# An antibody Fv against a peptidyl-prolyl cis-trans isomerase

## The starting interface

The starting design was an antibody Fv that sat against a peptidyl-prolyl cis-trans isomerase mainly through its heavy-chain loops. The structures were predicted, and each effect on binding came from a calculation on the interface rather than from an experiment.

Target: MTVVTTESGLKYEDLTEGSGAEARAGQTVSVHYTGWLTDGQKFDSSKDRNDPFAFVLGGGMVIKGWDEGVQGMKVGGVRRLTIPPQLGYGARGAGGVIPPNATLVFEVELLDV

Starting design: VH: QVQLQESGPGLVKPSETLSLTCTVSGFLGYFEFWHWVRQAPGKGLEWLGVISAFGISYYNTPFTSRLTISVDTSKNQFSLKLSSVTAADTAVYYCARINTSSRSHWGQGTLVTVSS VL: EIVLTQSPDFQSVTPKEKVTITCRASQSVSKNLHWYQQKPDQSPKLLIKHASTLLSGIPSRFSGSGSGTDFTLTINSLEAEDAATYYCQQLNNYPITFGQGTKLEIK

Residues were numbered sequentially along each chain, not by an antibody scheme. In CDR-H1, heavy-chain Phe31 lay among the target's aromatic Tyr33, Phe53, Trp66 and Phe106, while heavy-chain Phe33 met target Phe53, Phe55, Met61 and Val62. Heavy-chain Val50 and Ile56 and light-chain Tyr94 also gathered around target Met61, and heavy-chain Phe54 reached target Tyr89 and Ala94.

Among the polar contacts, heavy-chain Arg97 formed a salt bridge with target Asp51. Backbone hydrogen bonds linked heavy-chain Leu28 and Tyr30 to target Arg49 and Asp44, respectively, and light-chain Leu91 to target Thr28.

## CDR-H3 and CDR-H2, beside target Pro52 and Met61

The first mutant changed heavy-chain serine 101 to valine. The serine had hydrogen-bonded to target Ser30 and rested against Pro52. Our model estimated that the substitution left binding about the same, so the starting design remained the baseline, the best design so far and the parent of the next mutant. Valine lay against target Ser30, Pro52 and Ala54, and this added nonpolar contact may have roughly repaid the lost hydrogen bond.

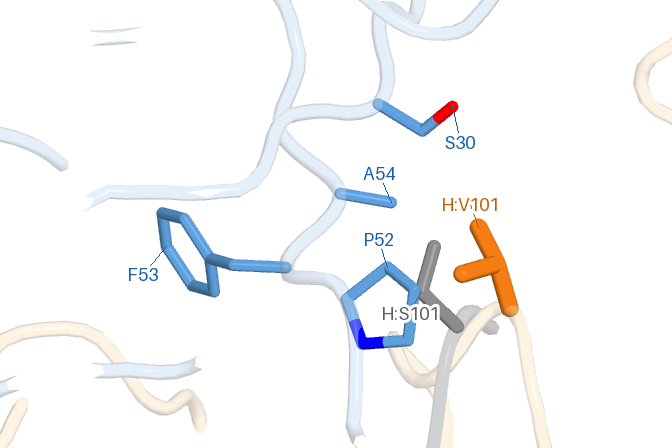
Heavy-chain serine 101 to valine, with the old side chain in gray, the new one in orange and target Ser30, Pro52, Phe53 and Ala54 in blue. Throughout, dashed lines are the polar contacts of just the one model drawn; the description keeps to bonds found in a majority of the models.

Heavy-chain isoleucine 56 to leucine moved the branch point of a side chain touching target Met61. Predicted engagement of the target persisted essentially unchanged, and the baseline stood. Leucine reached target Val62 as well as Met61, while heavy-chain Glu32 came near the like-charged target Asp51. The two isomers apparently served about equally well.

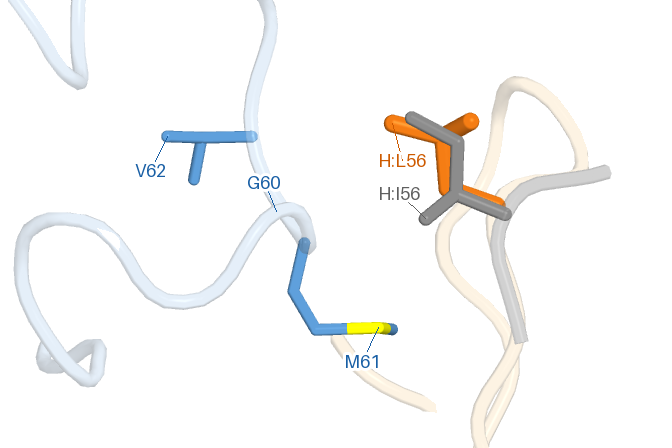
Heavy-chain isoleucine 56 to leucine, beside target Gly60, Met61 and Val62.

Heavy-chain isoleucine 56 to asparagine put a polar group at the same contact with target Met61. The computed outcome was no real change in binding, and isoleucine stayed. Asparagine still touched the methionine and added a hydrogen bond to the backbone of target Gly60. The position seemed to accept either a hydrophobic side chain or an amide that could find a partner.

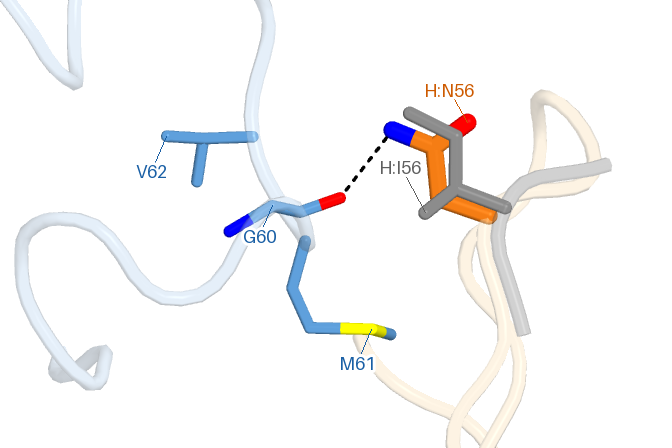
Heavy-chain isoleucine 56 to asparagine, beside target Gly60, Met61 and Val62.

Heavy-chain serine 101 to alanine removed the hydroxyl that had bonded to target Ser30, next to the contact with Pro52. Our model estimated that this boosted binding, and the mutant became the baseline. Alanine nestled against target Pro52, Phe53 and Ala54. Elsewhere, light-chain Lys31 gained a salt bridge to target Asp112, and heavy-chain Glu32 approached target Asp51. Since valine had made little difference, hydrophobicity alone was an unlikely explanation. A small methyl group may have let the loop settle where a branched side chain could not.

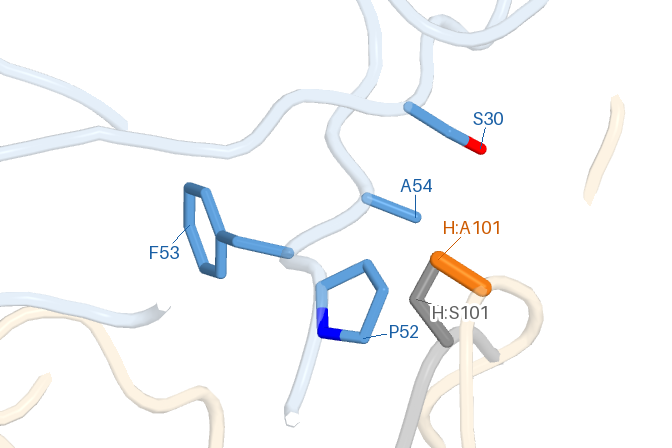
Heavy-chain serine 101 to alanine, with target Ser30, Pro52, Phe53 and Ala54.

## Around target Thr28 and Asp51

Light-chain asparagine 32 to histidine altered a CDR-L1 residue that had only grazed target Thr28. Modelled engagement of the target intensified, and the histidine was carried forward alongside heavy-chain Ala101. It lay against target Thr28 and hydrogen-bonded to that residue's backbone. The larger ring probably spanned a gap left by the amide, offering both a packing surface and a polar nitrogen.

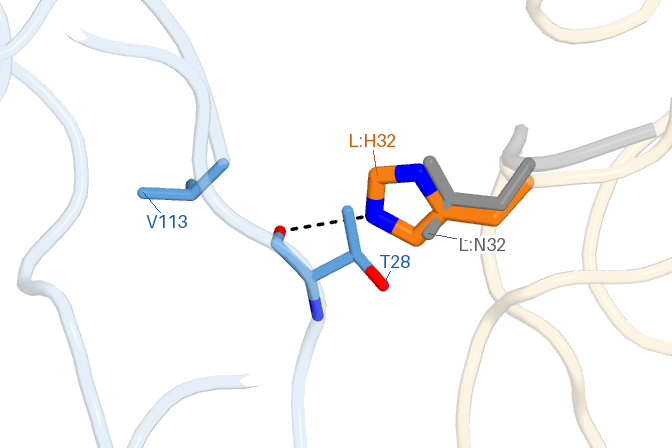
Light-chain asparagine 32 to histidine, with target Thr28 and Val113.

The next mutant combined two heavy-chain substitutions, glutamate 32 to glutamine and alanine 53 to threonine. The glutamate had been close to target Asp51, while the alanine had no lasting contact with the target. The predicted outcome was a gain in binding, and both entered the baseline.

Glutamine only brushed target Arg49, Asp51 and Phe53, and threonine found no consistent partner. Heavy-chain Phe54 gained contact with target Gly95, and heavy-chain Ile56 took over from heavy-chain Phe33 at target Val62. Relief of repulsion between the carboxylates was a plausible reason, since glutamine has much the shape of glutamate without the charge. Neither substitution was tried alone, however, so neither could be given the credit.

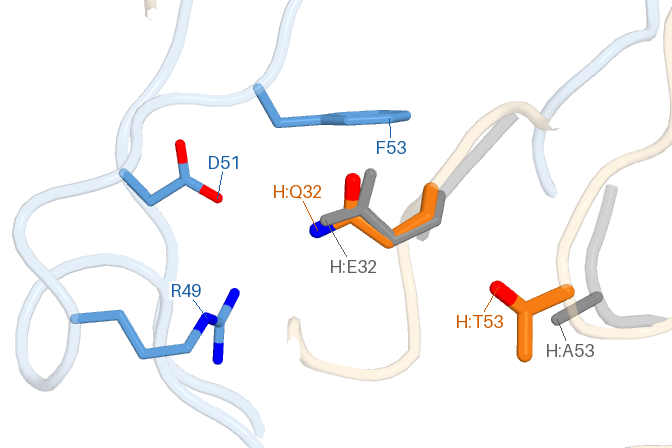
Heavy-chain glutamate 32 to glutamine and alanine 53 to threonine, with target Arg49, Asp51 and Phe53.

## CDR-L3 and CDR-H2

Light-chain asparagine 92 to arginine replaced a residue in faint contact with target Gly26, Thr28 and Val56. Our model estimated that binding did not appreciably change, and the substitution was set aside. The arginine made a backbone hydrogen bond to target Thr28. Such a bond needs no particular side chain, and the new positive charge appeared to find no partner.

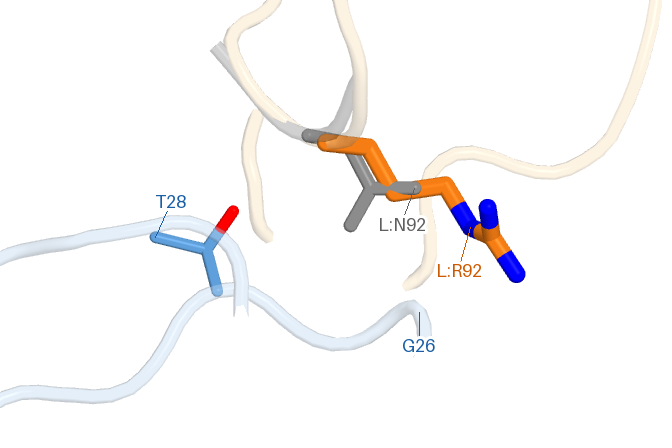
Light-chain asparagine 92 to arginine, near target Gly26 and Thr28.

Heavy-chain serine 57 to threonine added a methyl group to a residue that skimmed target Met61. Computed engagement of the target stayed about level, so serine was retained. Threonine touched the methionine just as lightly, although heavy-chain Ser102 now leaned on target Asp51. The position was probably too peripheral for so modest a change to matter.

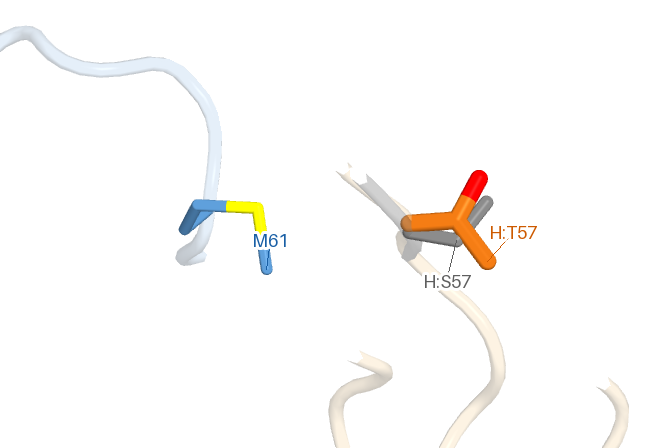
Heavy-chain serine 57 to threonine, near target Met61.

Heavy-chain phenylalanine 54 to asparagine exchanged the ring lying against target Tyr89, Ala94 and Gly95 for an amide. The predicted outcome was a large loss of binding, and the baseline kept its phenylalanine. Of those partners, asparagine held only Tyr89, and heavy-chain Ile56 lost target Val62. Heavy-chain Tyr30 and Phe31 picked up target Phe43 and Ile63, respectively, without making up the difference. A short polar side chain likely could not cover the surface between the target's tyrosine and the neighbouring loop as the broad ring had.

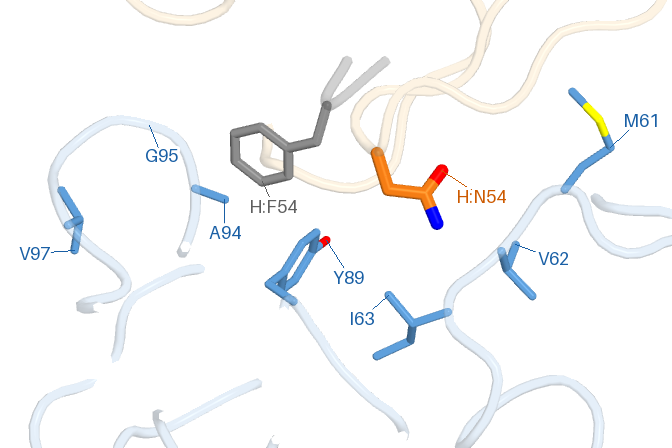
Heavy-chain phenylalanine 54 to asparagine, with target Met61, Val62, Ile63, Tyr89, Ala94, Gly95 and Val97.

Light-chain leucine 91 to aspartate introduced a charge at a residue whose backbone hydrogen-bonded to target Thr28. Our model estimated that binding was much as before, and leucine stayed. The bond survived, and heavy-chain Ser102 came to rest on target Asp51. Because the light-chain contact ran through the main chain, the side chain presumably mattered little to it.

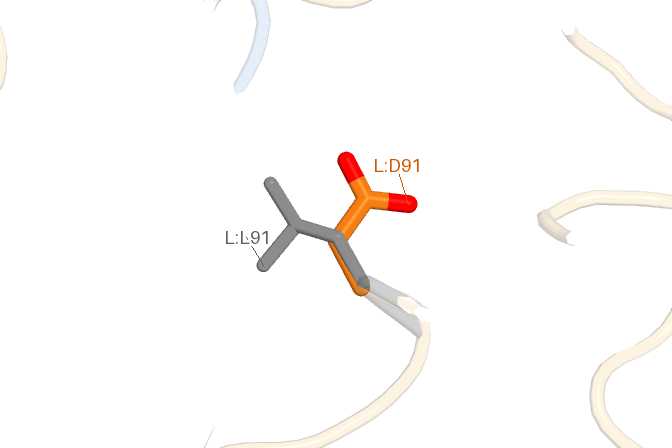
Light-chain leucine 91 to aspartate, with no target residue near enough to be drawn.

## The heavy-chain loops at target Phe53, Ala54 and Tyr89

Heavy-chain phenylalanine 33 to glutamine changed a residue seated against target Phe53, Phe55 and Met61. Predicted engagement of the target waned sharply, and the mutant was dropped. Glutamine kept the methionine but neither aromatic partner. The surroundings shifted too: heavy-chain Phe31 gained target Val62 and Ile63, and heavy-chain Ser52 gained target Met61, while heavy-chain Phe54 and Ile56 lost target Gly95 and Val62, respectively. A flexible amide was probably a poor substitute for ring-to-ring packing in this hydrophobic patch.

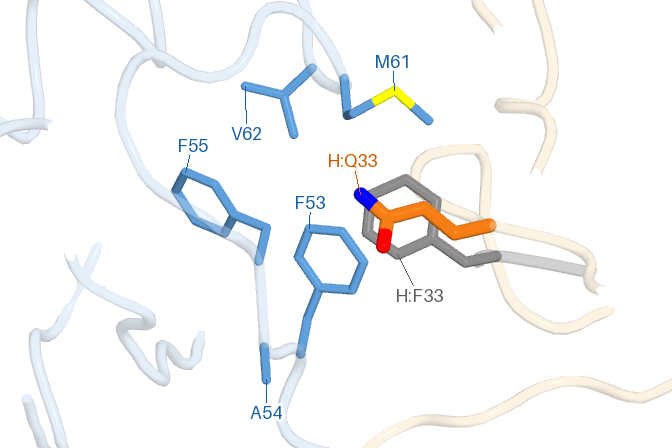
Heavy-chain phenylalanine 33 to glutamine, with target Phe53, Ala54, Phe55, Met61 and Val62.

Heavy-chain threonine 100 to isoleucine placed a larger, nonpolar residue where threonine had lightly touched target Thr28 and Ala54. The computed outcome was a loss of binding, so threonine remained. Isoleucine made only glancing contact with target Thr28, Ser30 and Ala54, which did not itself explain the result. However, heavy-chain Ala101, Val50 and Phe54 lost their respective contacts with target Phe53, Met61 and Gly95, suggesting that the substitution had disturbed the seating of the Fv.

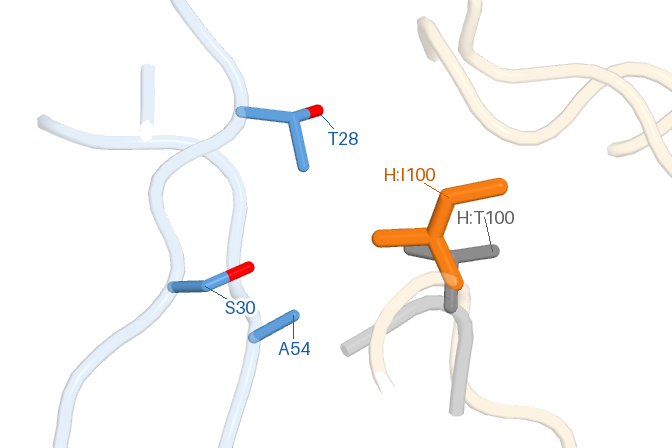
Heavy-chain threonine 100 to isoleucine, with target Thr28, Ser30 and Ala54.

Heavy-chain phenylalanine 54 to asparagine was then paired with heavy-chain isoleucine 98 to leucine. The phenylalanine had covered target Tyr89, Ala94 and Gly95, whereas the isoleucine had no persistent target contact. Our model estimated that the pair greatly diminished binding, and neither was kept. Asparagine again held only target Tyr89, and leucine made no stable contact. As before, heavy-chain Tyr30 gained target Phe43 and heavy-chain Ile56 lost target Val62. The resemblance to the single asparagine mutant pointed to the missing ring, with no evident rescue by leucine.

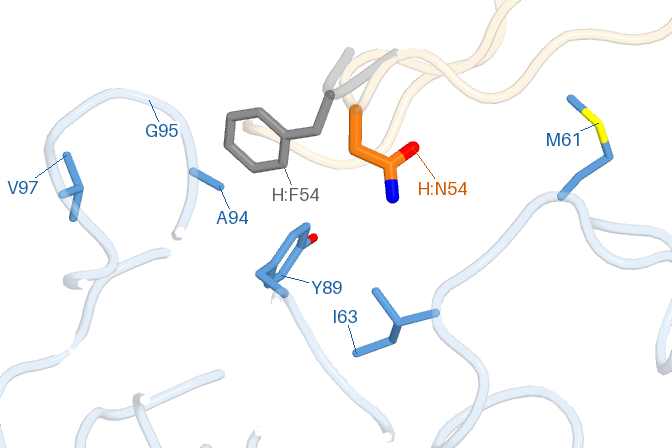
Heavy-chain phenylalanine 54 to asparagine in the double mutant, with target Met61, Ile63, Tyr89, Ala94, Gly95 and Val97.

Another heavy-chain pair joined phenylalanine 33 to glutamine with isoleucine 56 to asparagine. The phenylalanine had touched target Phe53, Phe55 and Met61, and the isoleucine target Met61 and Val62. Modelled engagement of the target waned, and the baseline held.

Glutamine retained only target Met61, while asparagine traded the isoleucine's packing for a hydrogen bond to the backbone of target Gly60. Heavy-chain Phe54 lost target Ala94 and Gly95, although heavy-chain Tyr30 gained target Phe43 and heavy-chain Phe31 gained target Val62 and Ile63. The single mutants made the glutamine the likelier cause, though the asparagine had been tested on an earlier baseline. The contacts did not show why this pair suffered less than the glutamine alone.

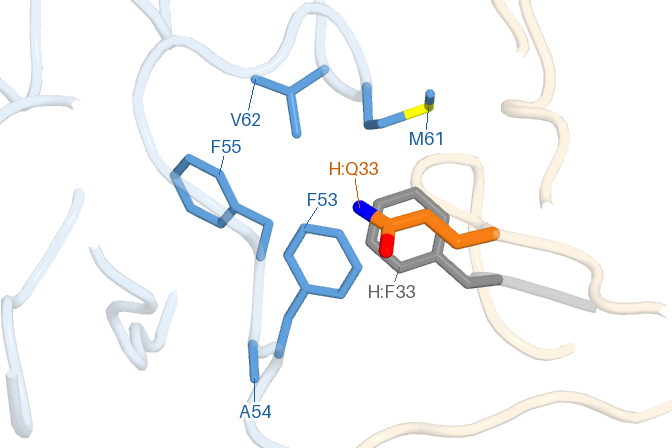
Heavy-chain phenylalanine 33 to glutamine in the double mutant, with target Phe53, Ala54, Phe55, Met61 and Val62.

Heavy-chain phenylalanine 33 to tryptophan enlarged the aromatic group facing target Phe53, Phe55 and Met61. The predicted outcome was a large loss of binding, and phenylalanine stayed. Tryptophan touched target Phe53 and Met61 but missed Phe55. Heavy-chain Leu28 lost its backbone hydrogen bond to target Arg49, and heavy-chain Val50 left target Met61, while heavy-chain Tyr30 gained target Phe43. The indole was probably too bulky to sit without displacing its neighbours. Taken with the glutamine result, this suggested a site selective for shape as well as nonpolar character.

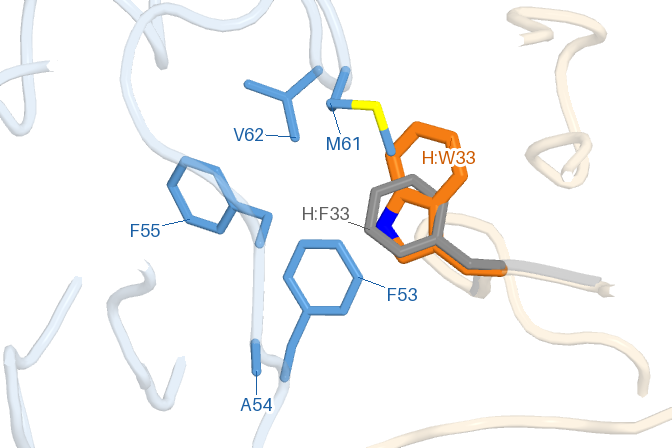
Heavy-chain phenylalanine 33 to tryptophan, with target Phe53, Ala54, Phe55, Met61 and Val62.

## The whole interface

The best design carried heavy-chain glutamate 32 to glutamine, alanine 53 to threonine and serine 101 to alanine, together with light-chain asparagine 32 to histidine. It was predicted to bind far better than the starting design, and its interface was modelled with confidence.

Final design: VH: QVQLQESGPGLVKPSETLSLTCTVSGFLGYFQFWHWVRQAPGKGLEWLGVISTFGISYYNTPFTSRLTISVDTSKNQFSLKLSSVTAADTAVYYCARINTASRSHWGQGTLVTVSS VL: EIVLTQSPDFQSVTPKEKVTITCRASQSVSKHLHWYQQKPDQSPKLLIKHASTLLSGIPSRFSGSGSGTDFTLTINSLEAEDAATYYCQQLNNYPITFGQGTKLEIK

In this complex, heavy-chain Asn99 also hydrogen-bonded to the backbone of target Pro52, and heavy-chain Ser102 to target Asp51. Light-chain Tyr94 lay against target Val56 as well as Met61.

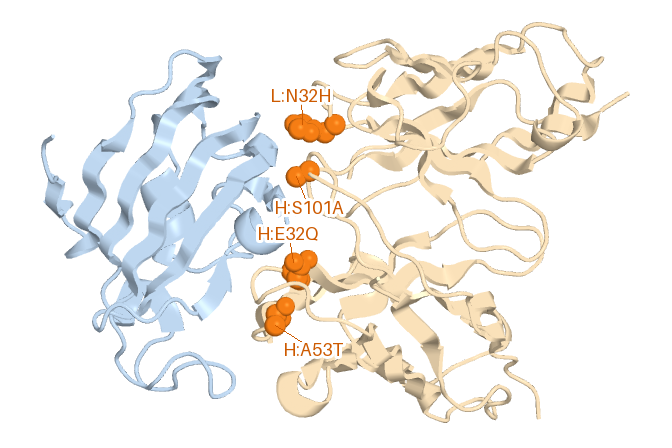
The whole final complex, with the target in pale blue, the binder in pale orange and the side chains that differ from the start as orange spheres.

The predictions favored a binder built around heavy-chain phenylalanines: Phe33 against target Phe53, Phe55 and Met61, and Phe54 against target Tyr89, Ala94 and Gly95. Heavy-chain Phe31 in the target's aromatic pocket and heavy-chain Arg97 at target Asp51 appeared in both the starting and final interfaces, but neither was tested by substitution.

Around that core, they favored a small nonpolar residue at heavy-chain position 101 and, at light-chain position 32, a histidine able to both pack and hydrogen-bond at target Thr28. Neutral heavy-chain Gln32 near target Asp51 was favored in combination with heavy-chain Thr53. Heavy-chain positions 56 and 57 and light-chain positions 91 and 92 tolerated the single substitutions tried, without benefit. The changes to avoid, by these predictions, were an amide in place of heavy-chain Phe33 or Phe54, the bulkier tryptophan at heavy-chain position 33, and isoleucine in place of heavy-chain Thr100.